Side-chain substitutions in a nanobody against a Rieske domain protein

The target was a Rieske domain-containing protein from Actinomycetes, and the sequence used may represent a single domain of it. The site was a patch of strands and loops where small hydrophobic residues and a few aromatic rings lay among many acidic side chains.

Target sequence: MAEPLPEQFVAVAAEDELWDGEMASYEIDGSEVLLLRLDGEYRAYNGECPHQSTPLVEGELDGYTLTCRTHEWSFDARTGAGLNPAMARLRRHEVRLSDGCVWVSRSEERGIRS

Starting nanobody: QVQLQESGGGLVQAGGSLRLSCAASGNISSINYMGWYRQAPGKERELVAGIFDNGVTIYADSVKGRFTISRDNAKNTVYLQMNSLKPEDTAVYYCAVRLRLGGRYRVGKDYWGQGTQVTVSS

Residues are numbered sequentially along each chain, not by an antibody scheme. At the start, the binder's CDR2 and nearby framework covered target residues A11 to A14, C101 and W103, while CDR3 ran along the target strand from E22 to E27. All structures and effects came from a computer model's assessment of the interface, not from measurement. Each candidate was made from the best design so far, called the incumbent, and compared with it.

Candidate 1. The substitution F52Q replaced a CDR2 phenylalanine that lay against target residues A11, V12, A13 and C101. Predicted affinity was far lower, and the starting design remained the incumbent. The candidate could not be placed reliably on the target, so its contacts were unknown. A flexible, polar amide was probably a poor replacement for a flat ring covering this nonpolar patch.

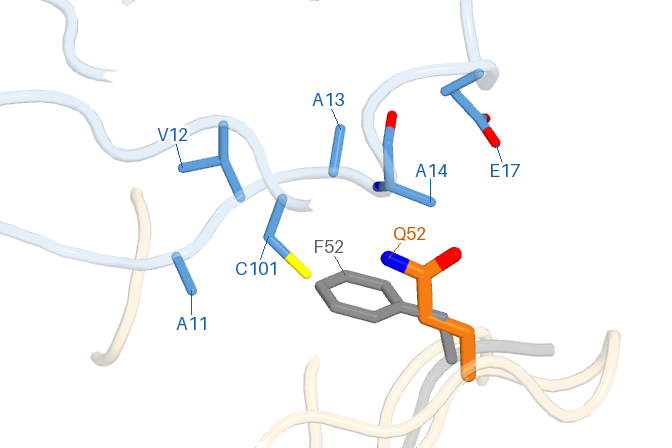
F52Q laid onto the incumbent's pose, with the old side chain in gray, the new one in orange and target residues A11 to A14, E17 and C101 in blue. In every panel, a dashed line is a polar contact in that particular model; the discussion ignores those that don't recur across predictions.

Candidate 2. V56D and Y59R put two charges into CDR2, where V56 had rested on target A14 and Y59 had made no lasting contact. The pair gave a much lower predicted affinity and was dropped. No dependable pose emerged. Placing a carboxylate at a nonpolar contact near target D16 may have been costly, but its effect could not be separated from that of Y59R.

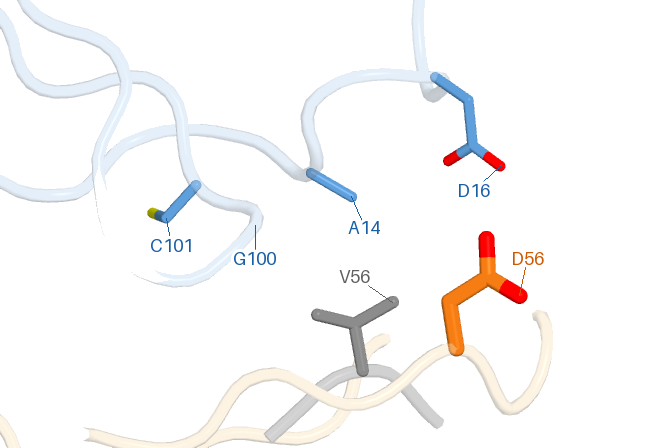
V56D with target residues A14, D16, G100 and C101.

Candidate 3. N32H in CDR1 was combined with I58L in CDR2. The asparagine had only grazed target V12, and the isoleucine had leaned on target W103. Predicted affinity was higher, and both substitutions were carried forward. H32 lay against target E17 and formed a hydrogen bond with it, while L58 reached target C101 as well as W103. Either the new polar contact or the better reach of a differently branched side chain could have helped.

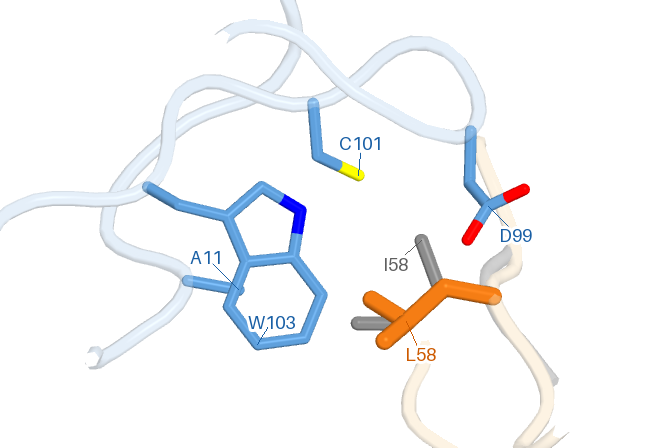
I58L with target residues A11, D99, C101 and W103.

Candidate 4. N54G removed a CDR2 side chain that hydrogen-bonded to target D16. It came with V107I in CDR3, where valine touched target Y26 and paired its backbone with those of S25 and E27. With a higher predicted affinity, this candidate became the incumbent. G54 had no persistent target contact, and I107 made the same contacts as valine, so the contacts did not explain the gain. Glycine may have eased the CDR2 turn, since it allows backbone angles that are difficult for most residues.

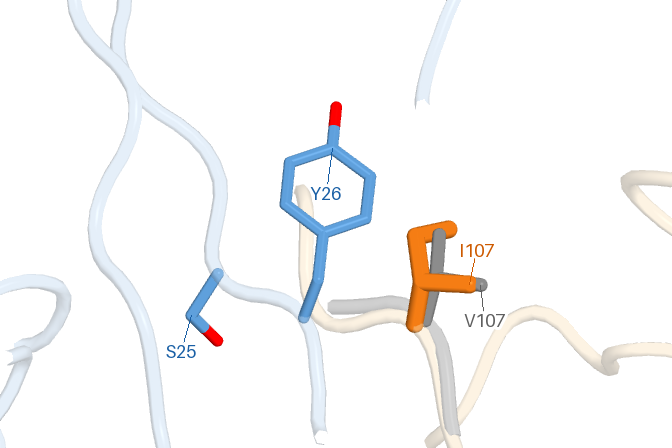
V107I beside target residues S25 and Y26.

Candidate 5. H32N restored asparagine in place of the histidine on target E17, and V56R replaced the valine on target A14. Predicted affinity came out lower, so neither was kept. The pose shifted: N32 retained a hydrogen bond to E17 but no longer nestled against it, and R56 touched target A14 and G100. Binder R98 gained contacts with target V12 and Y26, but binder L47 left W103 and F52 traded A11 for A14. Either substitution might have caused this rearrangement.

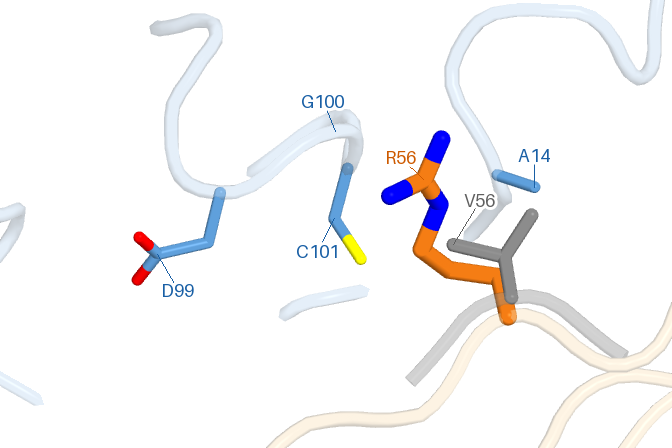
V56R with target residues A14, D99, G100 and C101.

Candidate 6. K109D reversed the charge of a CDR3 residue that had lain along target E27. Predicted affinity was higher, and D109 entered the incumbent. The aspartate fitted against target E27 and I28 and hydrogen-bonded to the backbone of D29 and G30, while binder Y105 lost contact with target L18. Charge alone would have argued against an acid so close to E27 and D29. However, a short carboxylate is well suited to accepting hydrogen bonds from the backbone amides of a loop, and that fit probably outweighed the repulsion.

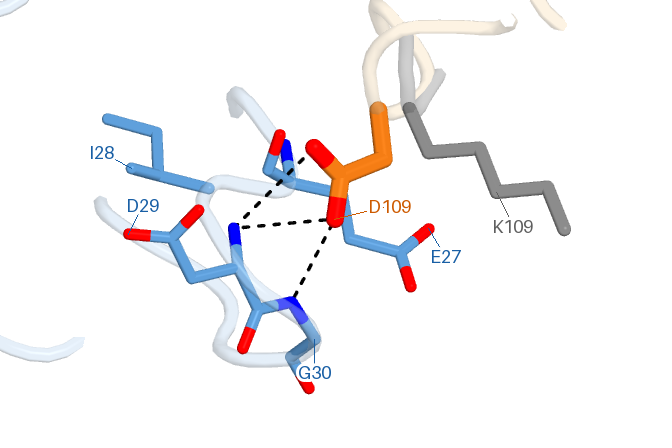
K109D with target residues E27, I28, D29 and G30.

Candidate 7. V56R was made alone, again replacing the valine on target A14. Predicted affinity was essentially unchanged, and valine stayed. R56 contacted target A14, G100 and C101 and formed a salt bridge with D16, and binder Y105 regained target L18. The cost of ordering and desolvating a long, charged side chain may have cancelled these additions. The result also pointed to H32N as the likelier liability in candidate 5, although the backgrounds differed.

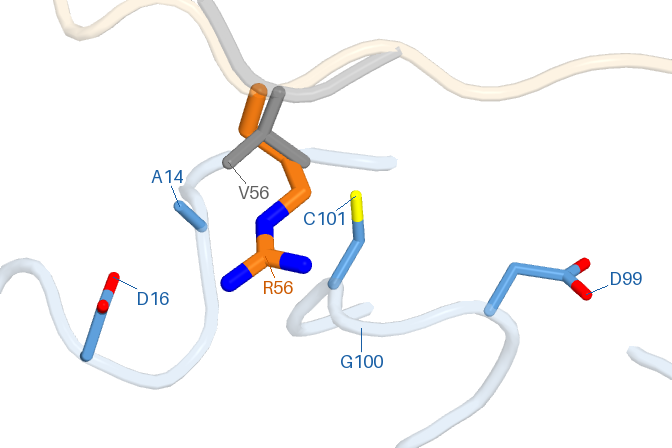
V56R with target residues A14, D16, D99, G100 and C101.

Candidate 8. R106K and G108F altered CDR3, where the arginine had rested on target V57 and the glycine had just brushed E27. The result was a lower predicted affinity, and the incumbent stood. K106 formed a salt bridge with target E22, F108 met Y26, and both touched A24 and paired with the backbone of S25. Despite some further gains, binder V56 left target A14, and the salt bridges from binder K64 to target D99 and from binder R100 to target E17 disappeared. The loop seemed to have accommodated the pair at the expense of contacts elsewhere.

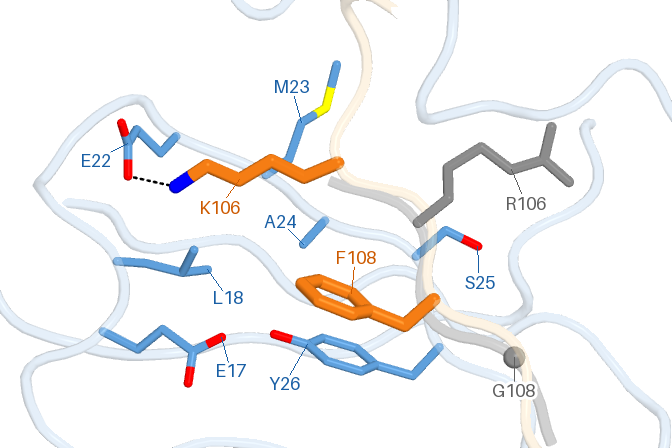
R106K and G108F with target residues E17, L18 and E22 to Y26.

Candidate 9. V56S replaced the valine on target A14, and D109G removed the carboxylate bonded to the backbone of target D29 and G30. Predicted affinity was far lower, and both were discarded. S56 made only marginal contact with A14, as did G109 with target E27. Two separate footholds had been trimmed away, which plausibly explained the loss without showing how much each contributed.

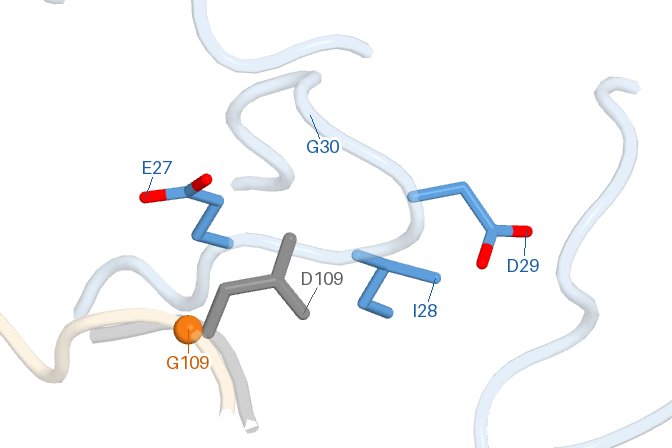
D109G with target residues E27 to G30.

Candidate 10. L58F enlarged the leucine on target C101 and W103, while R98P replaced a CDR3 arginine that hydrogen-bonded to the backbone of target A11. This candidate had a much lower predicted affinity and was not retained. Its position on the target was uncertain. Proline cannot donate a hydrogen bond and may have distorted the base of CDR3, though crowding by phenylalanine was also possible.

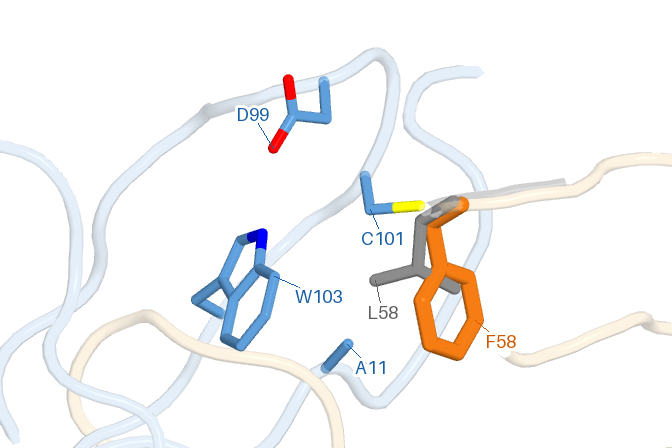
L58F laid onto the incumbent's pose, with target residues A11, D99, C101 and W103.

Candidate 11. G108Y put a large ring where glycine had lightly touched target E27. Predicted affinity was far lower, so glycine remained. In a shifted pose, Y108 lay on target Y26 and took over the backbone pairing with S25 from binder Y105. Other CDR3 contacts appeared, but the salt bridges of binder K64 and R100 were lost, as in candidate 8. Both results suggested that a bulky residue here pushed CDR3 out of register with the target strand.

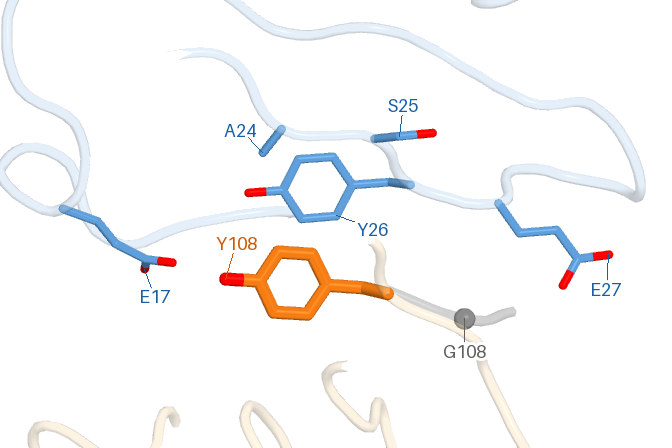
G108Y with target residues E17 and A24 to E27.

Candidate 12. F52I exchanged the ring over target A11 to A13 and C101 for a branched chain, and D109Y replaced the aspartate at target E27 to G30. Together they gave a far lower predicted affinity, leaving the incumbent in place. There was no trustworthy pose to inspect. Isoleucine may have covered the patch poorly despite being hydrophobic, and tyrosine was unlikely to reproduce the carboxylate's hydrogen bonds.

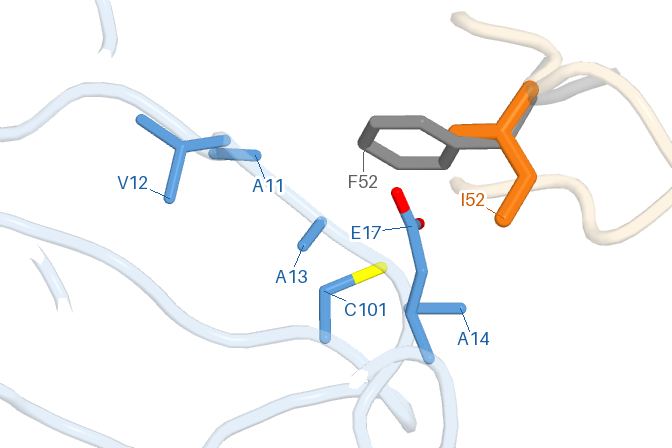
F52I laid onto the incumbent's pose, with target residues A11 to A14, E17 and C101.

Candidate 13. F52Y added a hydroxyl to the same ring. Y105G removed a CDR3 side chain that sat on target A24, at a position whose backbone paired with S25. Predicted affinity was much lower, and neither substitution was adopted. Y52 still covered target V12, A13 and C101, but now met A11 through a hydrogen bond to its backbone. G105 kept the S25 pairing and lost A24, and binder L58 gained target D99. Uncovering A24, loosening the loop or burying the hydroxyl could each have been responsible.

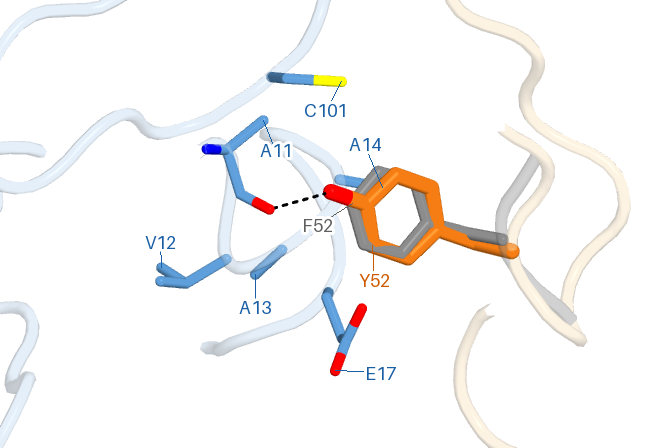
F52Y with target residues A11 to A14, E17 and C101.

Candidate 14. I107V returned valine to the position that touched target Y26 and paired with the backbone of S25 and E27. Predicted affinity stayed about the same, and the incumbent kept isoleucine. Valine preserved all these contacts, as might be expected of two beta-branched residues that both suit a strand. By inference, N54G was the more likely source of the gain in candidate 4.

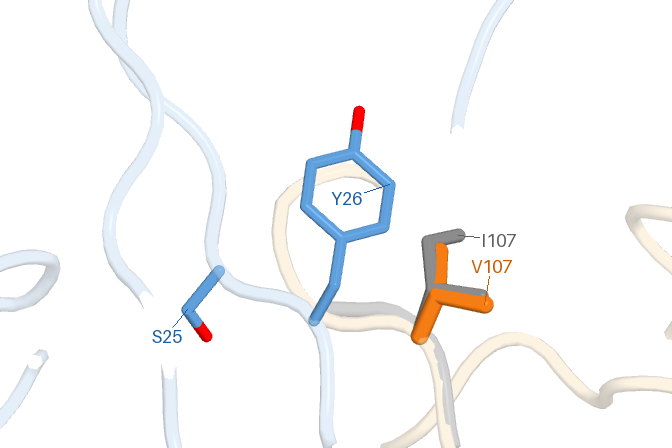
I107V beside target residues S25 and Y26.

Candidate 15. H32W enlarged the histidine bonded to target E17, and D109R replaced the aspartate bonded to the backbone of target D29 and G30. Predicted affinity was lower, and the pair was set aside. The binder shifted, with W32 lying on target Y26 and R109 scarcely reaching E27. Binder R98 moved its hydrogen bond from target A11 to V12, and binder K64 and R100 lost their salt bridges. Positive charge apparently offered little beside this acidic loop, although the bulky tryptophan might have driven the shift.

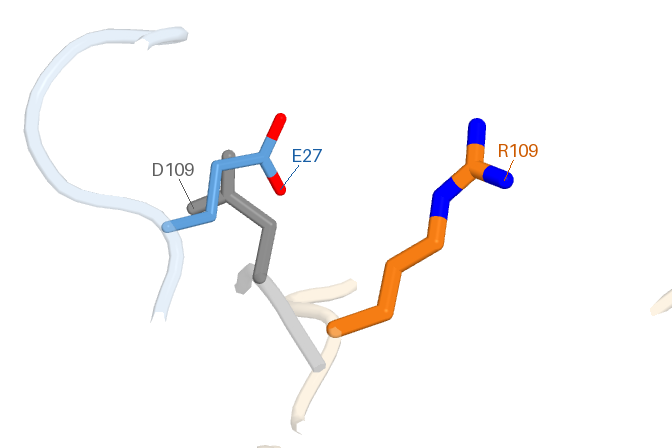
D109R and target E27, with the old binder laid onto the new pose.

Candidate 16. R98Y alone replaced the arginine that hydrogen-bonded to the backbone of target A11. A far lower predicted affinity followed, and arginine was kept. The complex could not be modelled with confidence. A rigid ring probably could not match arginine's reach and hydrogen-bonding geometry, a reading also consistent with the proline in candidate 10.

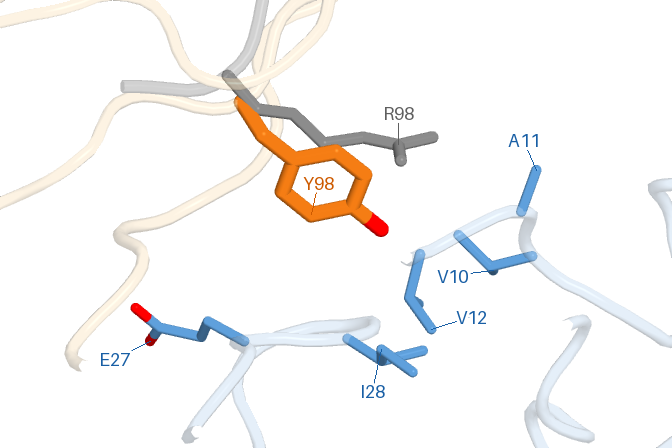
R98Y with target residues V10, A11, V12, E27 and I28.

Candidate 17. F52Q was paired with R106N, replacing the ring on target A11 to A13 and C101 and the arginine on target V57. Predicted affinity was far lower, and the incumbent held. No reliable arrangement was found. Because F52Q alone had caused a large loss in candidate 1, it was probably sufficient here, leaving the effect of R106N unknown.

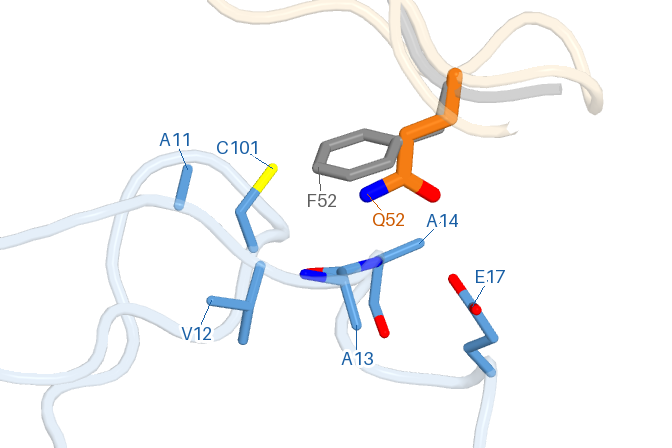
F52Q laid onto the incumbent's pose, with target residues A11 to A14, E17 and C101.

The best design overall was candidate 6, which carried N32H, N54G, I58L, V107I and K109D. Its predicted affinity was far higher than that of the starting nanobody, and its interface was modelled with confidence.

Final nanobody: QVQLQESGGGLVQAGGSLRLSCAASGNISSIHYMGWYRQAPGKERELVAGIFDGGVTLYADSVKGRFTISRDNAKNTVYLQMNSLKPEDTAVYYCAVRLRLGGRYRIGDDYWGQGTQVTVSS

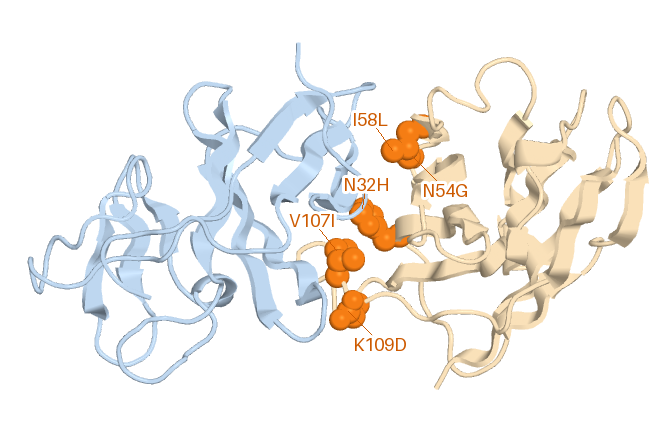
The whole final complex, with the target in pale blue, the binder in pale orange and the side chains that differ from the start as orange spheres.

On the target's nonpolar patch, the predictions favored phenylalanine at binder position 52, covering target A11 to A13 and C101, with binder L58 and L47 on neighboring W103. Every candidate lacking F52 had far lower predicted affinity, though only glutamine was tested alone. Binder position 56 accepted valine or arginine, both of which offered hydrocarbon to target A14, whereas aspartate and serine appeared only in losing pairs. Indirect evidence supported glycine at binder position 54 and histidine at 32, facing target E17.

In CDR3, the predictions favored a good fit to the target's backbone: arginine at 98 reaching A11, Y105 and either isoleucine or valine at 107 pairing with the strand at S25 and E27, and aspartate at 109 bonding to the loop at D29 and G30. They argued against replacing F52 or R98, putting an aromatic ring in place of G108, or choosing a positive residue at 109 simply because the target was acidic. New contacts were not enough in themselves, and every candidate that gained them while losing the salt bridges of binder K64 and R100 had a lower predicted affinity.